The target is the bacterial nitrogen regulatory protein P-II.

Target sequence: MDGLKLYTVKKVEIVVGGEHLKFVKTLLDDVRVSGYTIIPNVSGKGHSGFHEGHLMFNDVNTLVMVITVVPDTWVETILAGLAPLFERYSGVVFVSDVQVSRREYFGEDAKRTP

Starting nanobody, numbered sequentially rather than by an antibody scheme: QVQLQESGGGLVQPGGSLRLSCAASGFTFSAFPMSWVRQAPGEGREWVSYINANGSTTYYADSVKGRFTIARDNVKNTLYLLMDSLKSDDTAVYYCARLYRPSGPEPADREYAVWGQGTQVTVSS

All structures and outcomes here are computed predictions, not experimental measurements.

The first mutant carries S30V in the binder's CDR1, where serine only grazes target A80 and P84. After S30V, the binder shows a predicted gain in affinity over the starting design. Valine grazes the same two residues, so the contacts do not explain the gain, though a nonpolar side chain may suit these nonpolar neighbors better. This mutant becomes the parent, the design on which further substitutions are made.

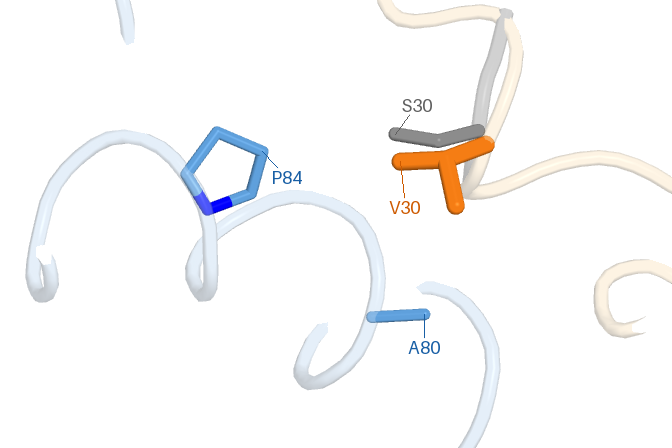
S30V beside target A80 and P84, with the old side chain gray, the new one orange and target residues blue. Only one of the repeated predictions is pictured each time, with dashes for its possible hydrogen bonds; only those that persist from model to model count as bonds in the text.

F32R in CDR1 comes with P102M in CDR3. The phenylalanine rests against target L27, D30, V31 and T77, while the proline skims T73, E76 and T77. The predicted consequence is greatly weakened binding. The mutant cannot be placed reliably on the target. A charge on that largely nonpolar patch is a plausible cause, but P102M may contribute.

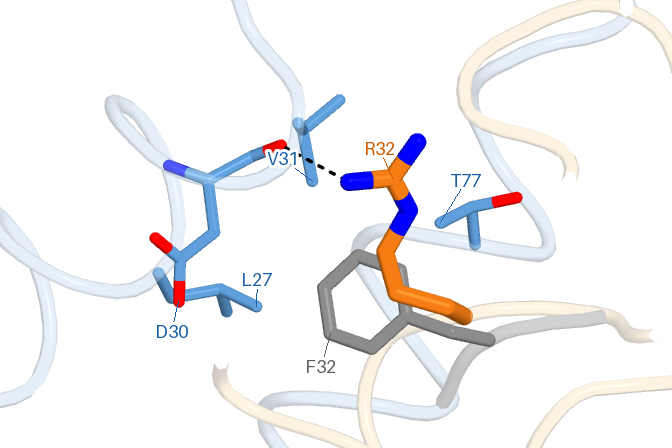
F32R with target L27, D30, V31 and T77.

T28I in CDR1 is paired with S103A in CDR3. The threonine lies against target G81, and the serine makes no lasting contact. For this pair, the computed binding verdict is favorable. Isoleucine keeps G81 and also reaches target F23 and L27, while the alanine remains unengaged. Better coverage of this hydrophobic helical surface is the likely reason, although neither substitution is tested alone. Both enter the parent.

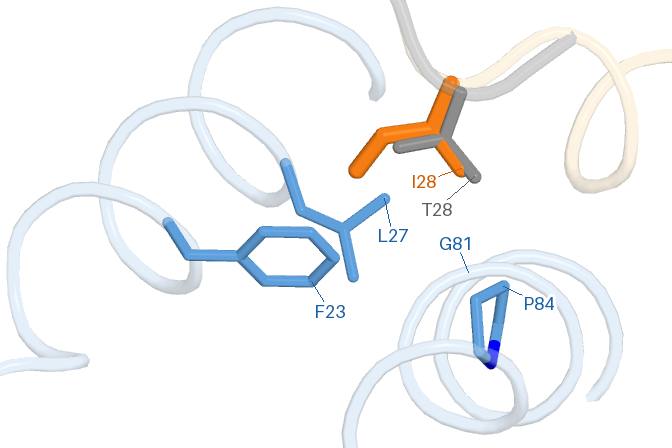
T28I with target F23, L27, G81 and P84.

The next mutant combines A31T in CDR1 with E111F in CDR3. The alanine lightly touches target L27, T77, A80 and G81, and the glutamate sits near the like charge of target E108. Together they are predicted to weaken binding sharply, and no dependable bound structure emerges. Any relief of charge repulsion may be outweighed by crowding from the branched threonine or the new ring.

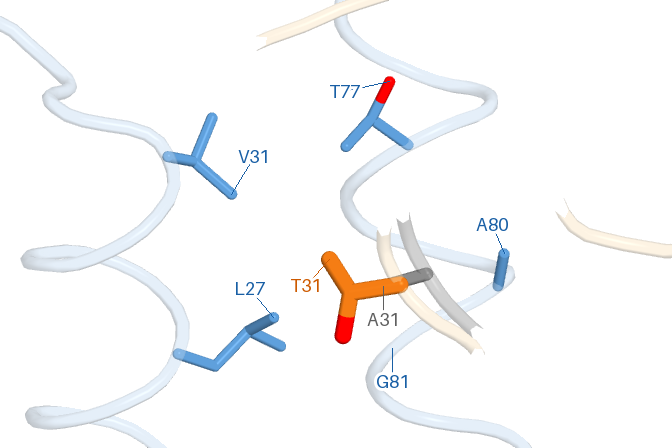
A31T among target L27, V31, T77, A80 and G81.

I28T and V30S restore two starting CDR1 residues. In the parent, the isoleucine covers target F23, L27 and G81, and the valine now rests on P84. Once both are in the sequence, expected affinity is lower. Threonine only brushes target F23, G81 and P84, and serine A80 and P84. Binder A31 settles against target A80, but this apparently cannot replace the lost hydrophobic packing.

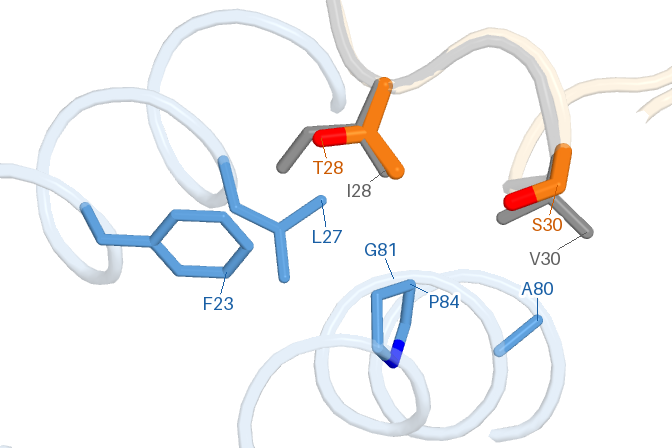
I28T and V30S with target F23, L27, A80, G81 and P84.

F32V changes only the CDR1 ring that, in this parent, lies on target D30, V31 and T77. After F32V, the binder shows a large predicted loss in affinity relative to the parent. Its position on the target becomes uncertain. Since valine is also hydrophobic, the site probably needs the reach or flat face of phenylalanine.

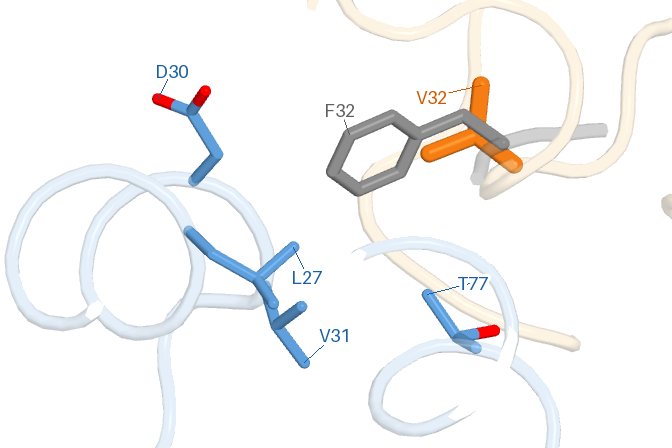
F32V with target L27, D30, V31 and T77.

Y100W replaces a CDR3 tyrosine that leans on target R32 and hydrogen-bonds to it. The modelled consequence is roughly preserved binding. Tryptophan stays against that arginine without the hydrogen bond. Binder I28 adds contact with target T26 and a backbone hydrogen bond to D30, while binder R101 gains a salt bridge to target E108 and loses its packing against V31. These changes may cancel out. The parent keeps tyrosine.

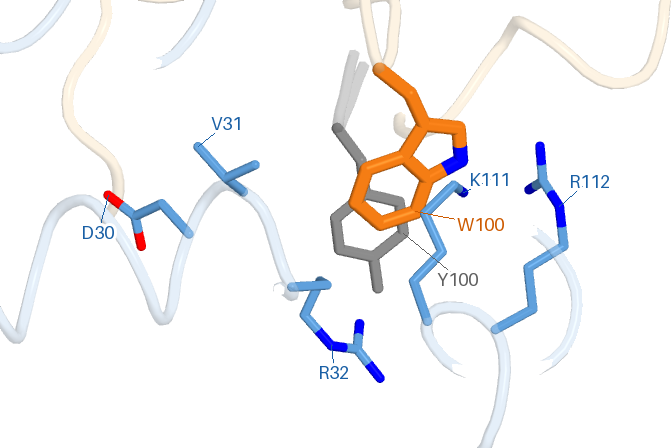
Y100W with target D30, V31, R32, K111 and R112.

F32R is now paired with R98N in CDR3. The phenylalanine contacts target D30, V31 and T77, and binder R98 hydrogen-bonds to the backbone of that same D30. The predicted binding verdict is strongly unfavorable, with no trustworthy placement. Two neighboring contacts are probably disrupted together, and their shares in the loss cannot be separated.

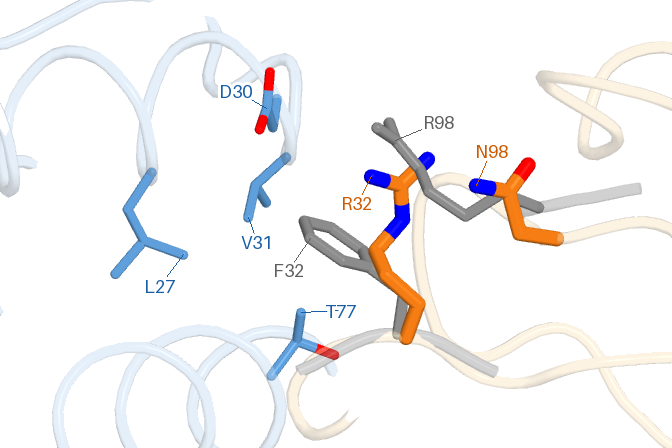
F32R and R98N with target L27, D30, V31 and T77.

Another mutant joins I28T to P102D. The isoleucine spans target F23, L27 and G81, and the CDR3 proline sits against target E76. These substitutions weaken predicted binding. Threonine retains only G81, and aspartate just reaches target T73 and T77. Binder R101 comes near the positive target R32, while binder E111 leaves the negative E108. Lost hydrophobic coverage and an acid placed near target E76 could both be costly.

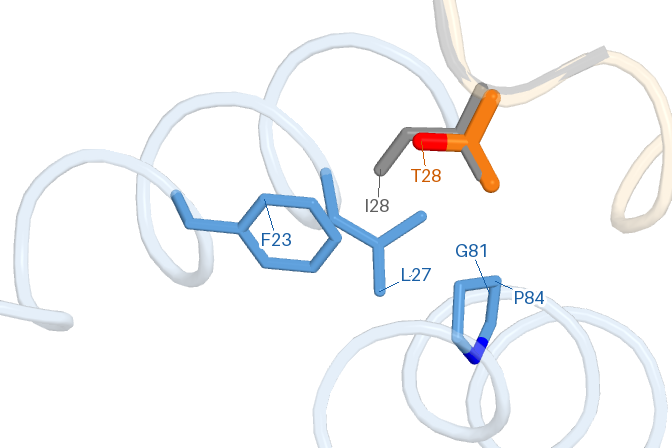
I28T with target F23, L27, G81 and P84.

R101I replaces the CDR3 arginine that hydrogen-bonds to the backbone of target V31 and lies along V31 and W74. With R101I in the sequence, computed affinity is much lower, and the binder has no well-defined pose. Arginine offers a long nonpolar stem with a hydrogen-bonding tip, a combination that isoleucine probably cannot mimic.

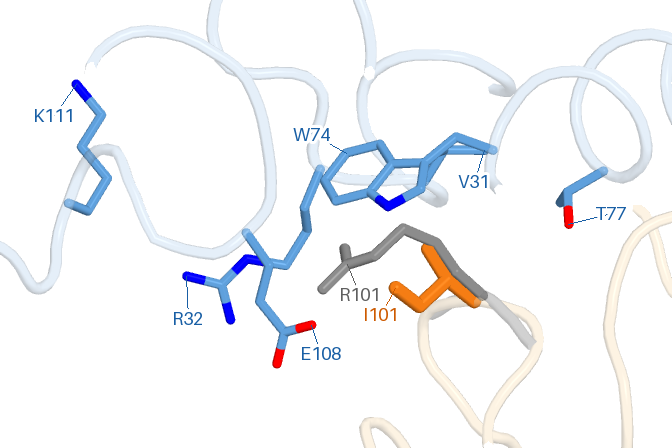
R101I with target V31, R32, W74, T77, E108 and K111.

I28Y puts an aromatic ring where the CDR1 isoleucine meets target F23, L27 and G81. After I28Y, the binder is expected to lose affinity relative to the parent. Tyrosine keeps F23 and L27 and adds T26, but leaves G81. Binder R101 also gains a salt bridge to target E108. Isoleucine may fit better because it bridges the hydrophobic side chains and the glycine, whereas tyrosine and threonine each cover at most one side.

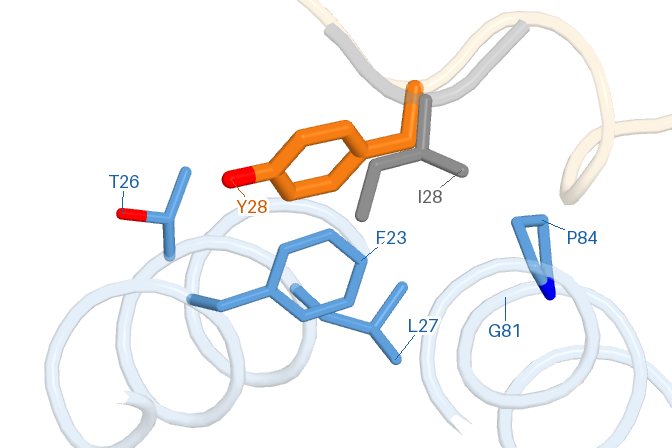
I28Y with target F23, T26, L27, G81 and P84.

Y100F and R101V alter adjacent CDR3 residues. The tyrosine rests on and hydrogen-bonds to target R32, and the arginine bonds to the target V31 backbone while touching V31 and W74. The predicted consequence is weakened binding. Phenylalanine still lies against R32 and valine against W74, but both hydrogen bonds and the V31 packing are gone, which likely accounts for the loss. The contacts do not explain why this pair fares better than R101I alone.

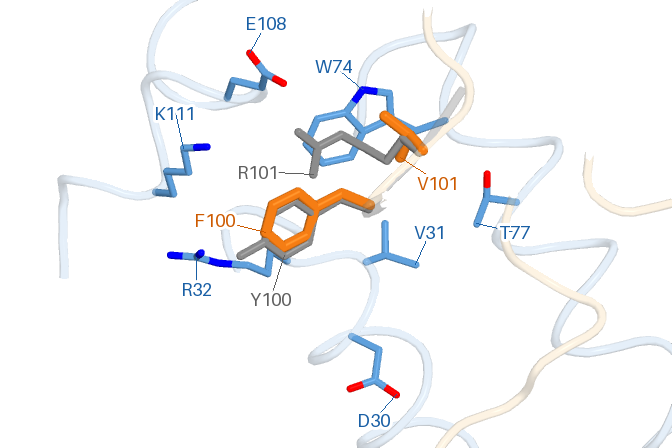
R101V and Y100F with target residues including V31, R32 and W74.

A31Y comes with Y100D. The CDR1 alanine grazes target L27, T77, A80 and G81, and the CDR3 tyrosine engages target R32. Here the computed binding verdict is heavily unfavorable, and no reliable complex is obtained. A tyrosine may be too large for the alanine's space, and aspartate, despite its complementary charge, offers the target arginine no ring to lie against. Either could be responsible.

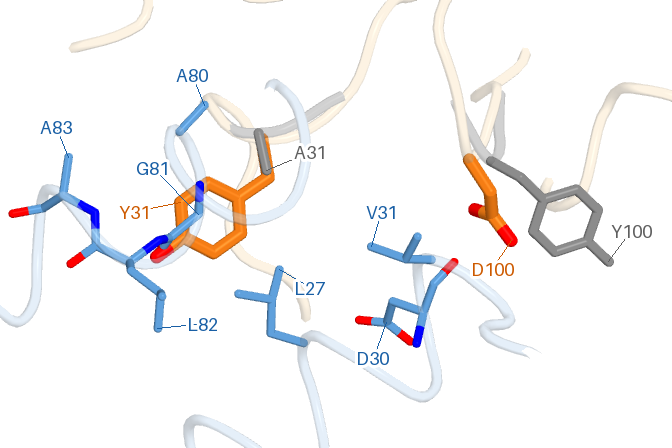
The A31Y and Y100D mutant laid onto the parent's pose, with target residues including L27, D30, V31, A80 and G81.

I28Y and F32W enlarge two CDR1 residues, the first touching target F23, L27 and G81 and the second D30, V31 and T77. The pair severely weakens modelled binding and leaves the pose unresolved. Because I28Y alone costs less, tryptophan appears to add to the damage, perhaps by overfilling the space when both large rings are present.

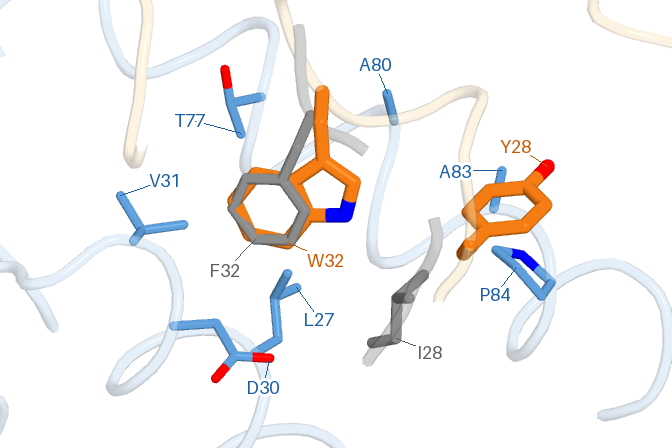
F32W and I28Y with target residues including L27, D30, V31 and T77.

R101F places a ring where the CDR3 arginine touches target V31 and W74 and bonds to the V31 backbone. Once R101F is in the sequence, predicted affinity is far lower. No credible pose remains. An aromatic partner for W74 seems unable to stand in for arginine's flexible stem and polar tip.

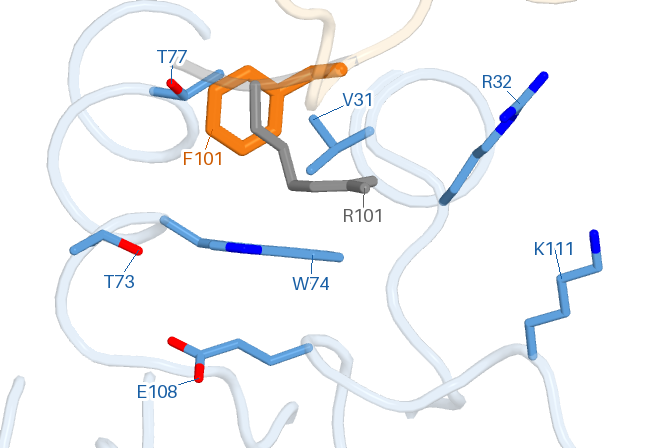
R101F with target residues including V31, R32, T73 and W74.

A31L enlarges the CDR1 alanine that sits lightly among target L27, T77, A80 and G81. After A31L, the binder shows a steep computed loss in affinity and cannot be positioned with confidence. This single substitution suggests that there is little room so close to the target's helices, which also fits the mutants carrying threonine or tyrosine here.

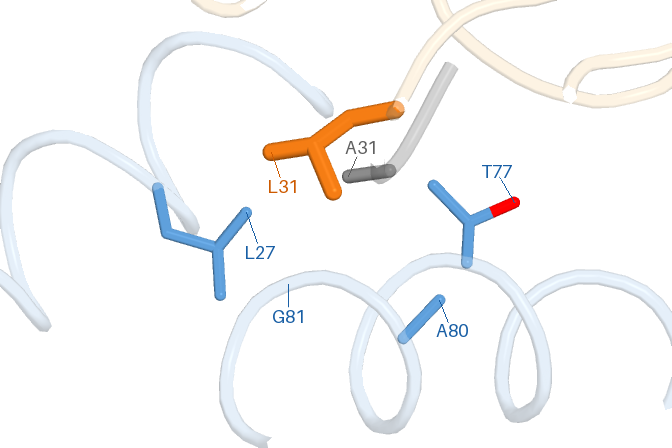
A31L among target L27, T77, A80 and G81.

A53V in CDR2 is combined with R110E in CDR3. The alanine has no persistent contact, and the arginine lies near the like charge of target R112. The predicted consequence is strengthened binding. Valine settles onto target A80, and glutamate brushes target K111. Binder A31 gains a backbone hydrogen bond to target T77, while binder F32 and R101 lose their packing against target T77 and V31, respectively. Added hydrophobic contact and relieved repulsion may both help, and neither is isolated. Both substitutions enter the parent.

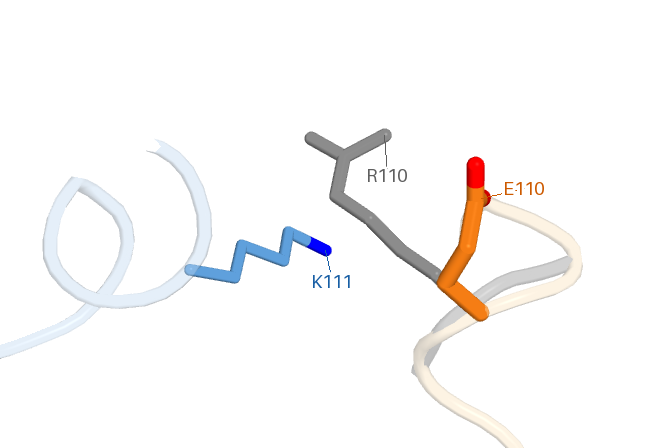
R110E beside target K111.

F32K and R98S change the CDR1 ring lying on target D30 and V31 and the CDR3 arginine bonded to the D30 backbone. For this mutant, the modelled binding verdict is strongly unfavorable. Lysine makes its own hydrogen bond to that backbone, but serine finds no stable partner. Binder P102 gains contact with target W74, and binder I28 loses target L27. The replacement bond apparently cannot make up for losing both the ring and the arginine.

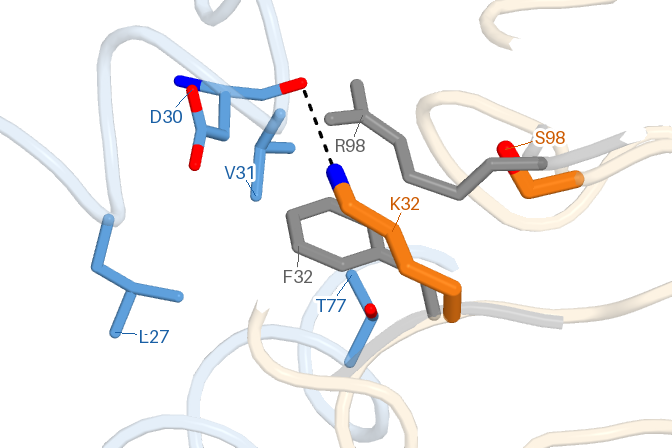
F32K and R98S with target L27, D30, V31 and T77.

The best design overall carries T28I, S30V, A53V, S103A and R110E. It is predicted to bind far better than the starting nanobody, and its interface is modelled with confidence.

Final sequence: QVQLQESGGGLVQPGGSLRLSCAASGFIFVAFPMSWVRQAPGEGREWVSYINVNGSTTYYADSVKGRFTIARDNVKNTLYLLMDSLKSDDTAVYYCARLYRPAGPEPADEEYAVWGQGTQVTVSS

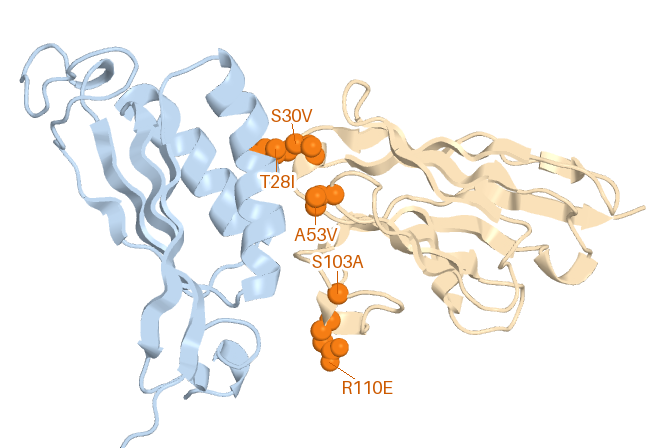
The whole final complex, with the target pale blue, the binder pale orange and side chains that differ from the start as orange spheres.

Against this target, the predictions favor modestly sized hydrophobic side chains along the helices: binder I28 across target F23, L27 and G81, binder V30 on target P84, and binder V53 on target A80. They also favor a small alanine at binder position 31, whose backbone bonds to target T77, and phenylalanine at binder position 32, over target D30 and V31.

In CDR3, they favor keeping R98 and R101, which hydrogen-bond to the backbones of target D30 and V31, with R101 also lying on target W74. Binder position 100 suits an aromatic ring against target R32, with tyrosine and tryptophan about equal. Binder P102 fits against target T73, E76 and T77, and binder E110 suits the basic stretch at target K111 and R112. The evidence for binder positions 53, 98, 102 and 110 comes only from paired substitutions, and S103A has no demonstrated role.

The predictions argue against enlarging binder A31, replacing F32, exchanging R101 for a purely hydrophobic residue, or putting threonine or tyrosine at position 28. Added hydrophobic bulk appears to help only where there is room for it and where it leaves the hydrogen bonds to the target's backbone intact.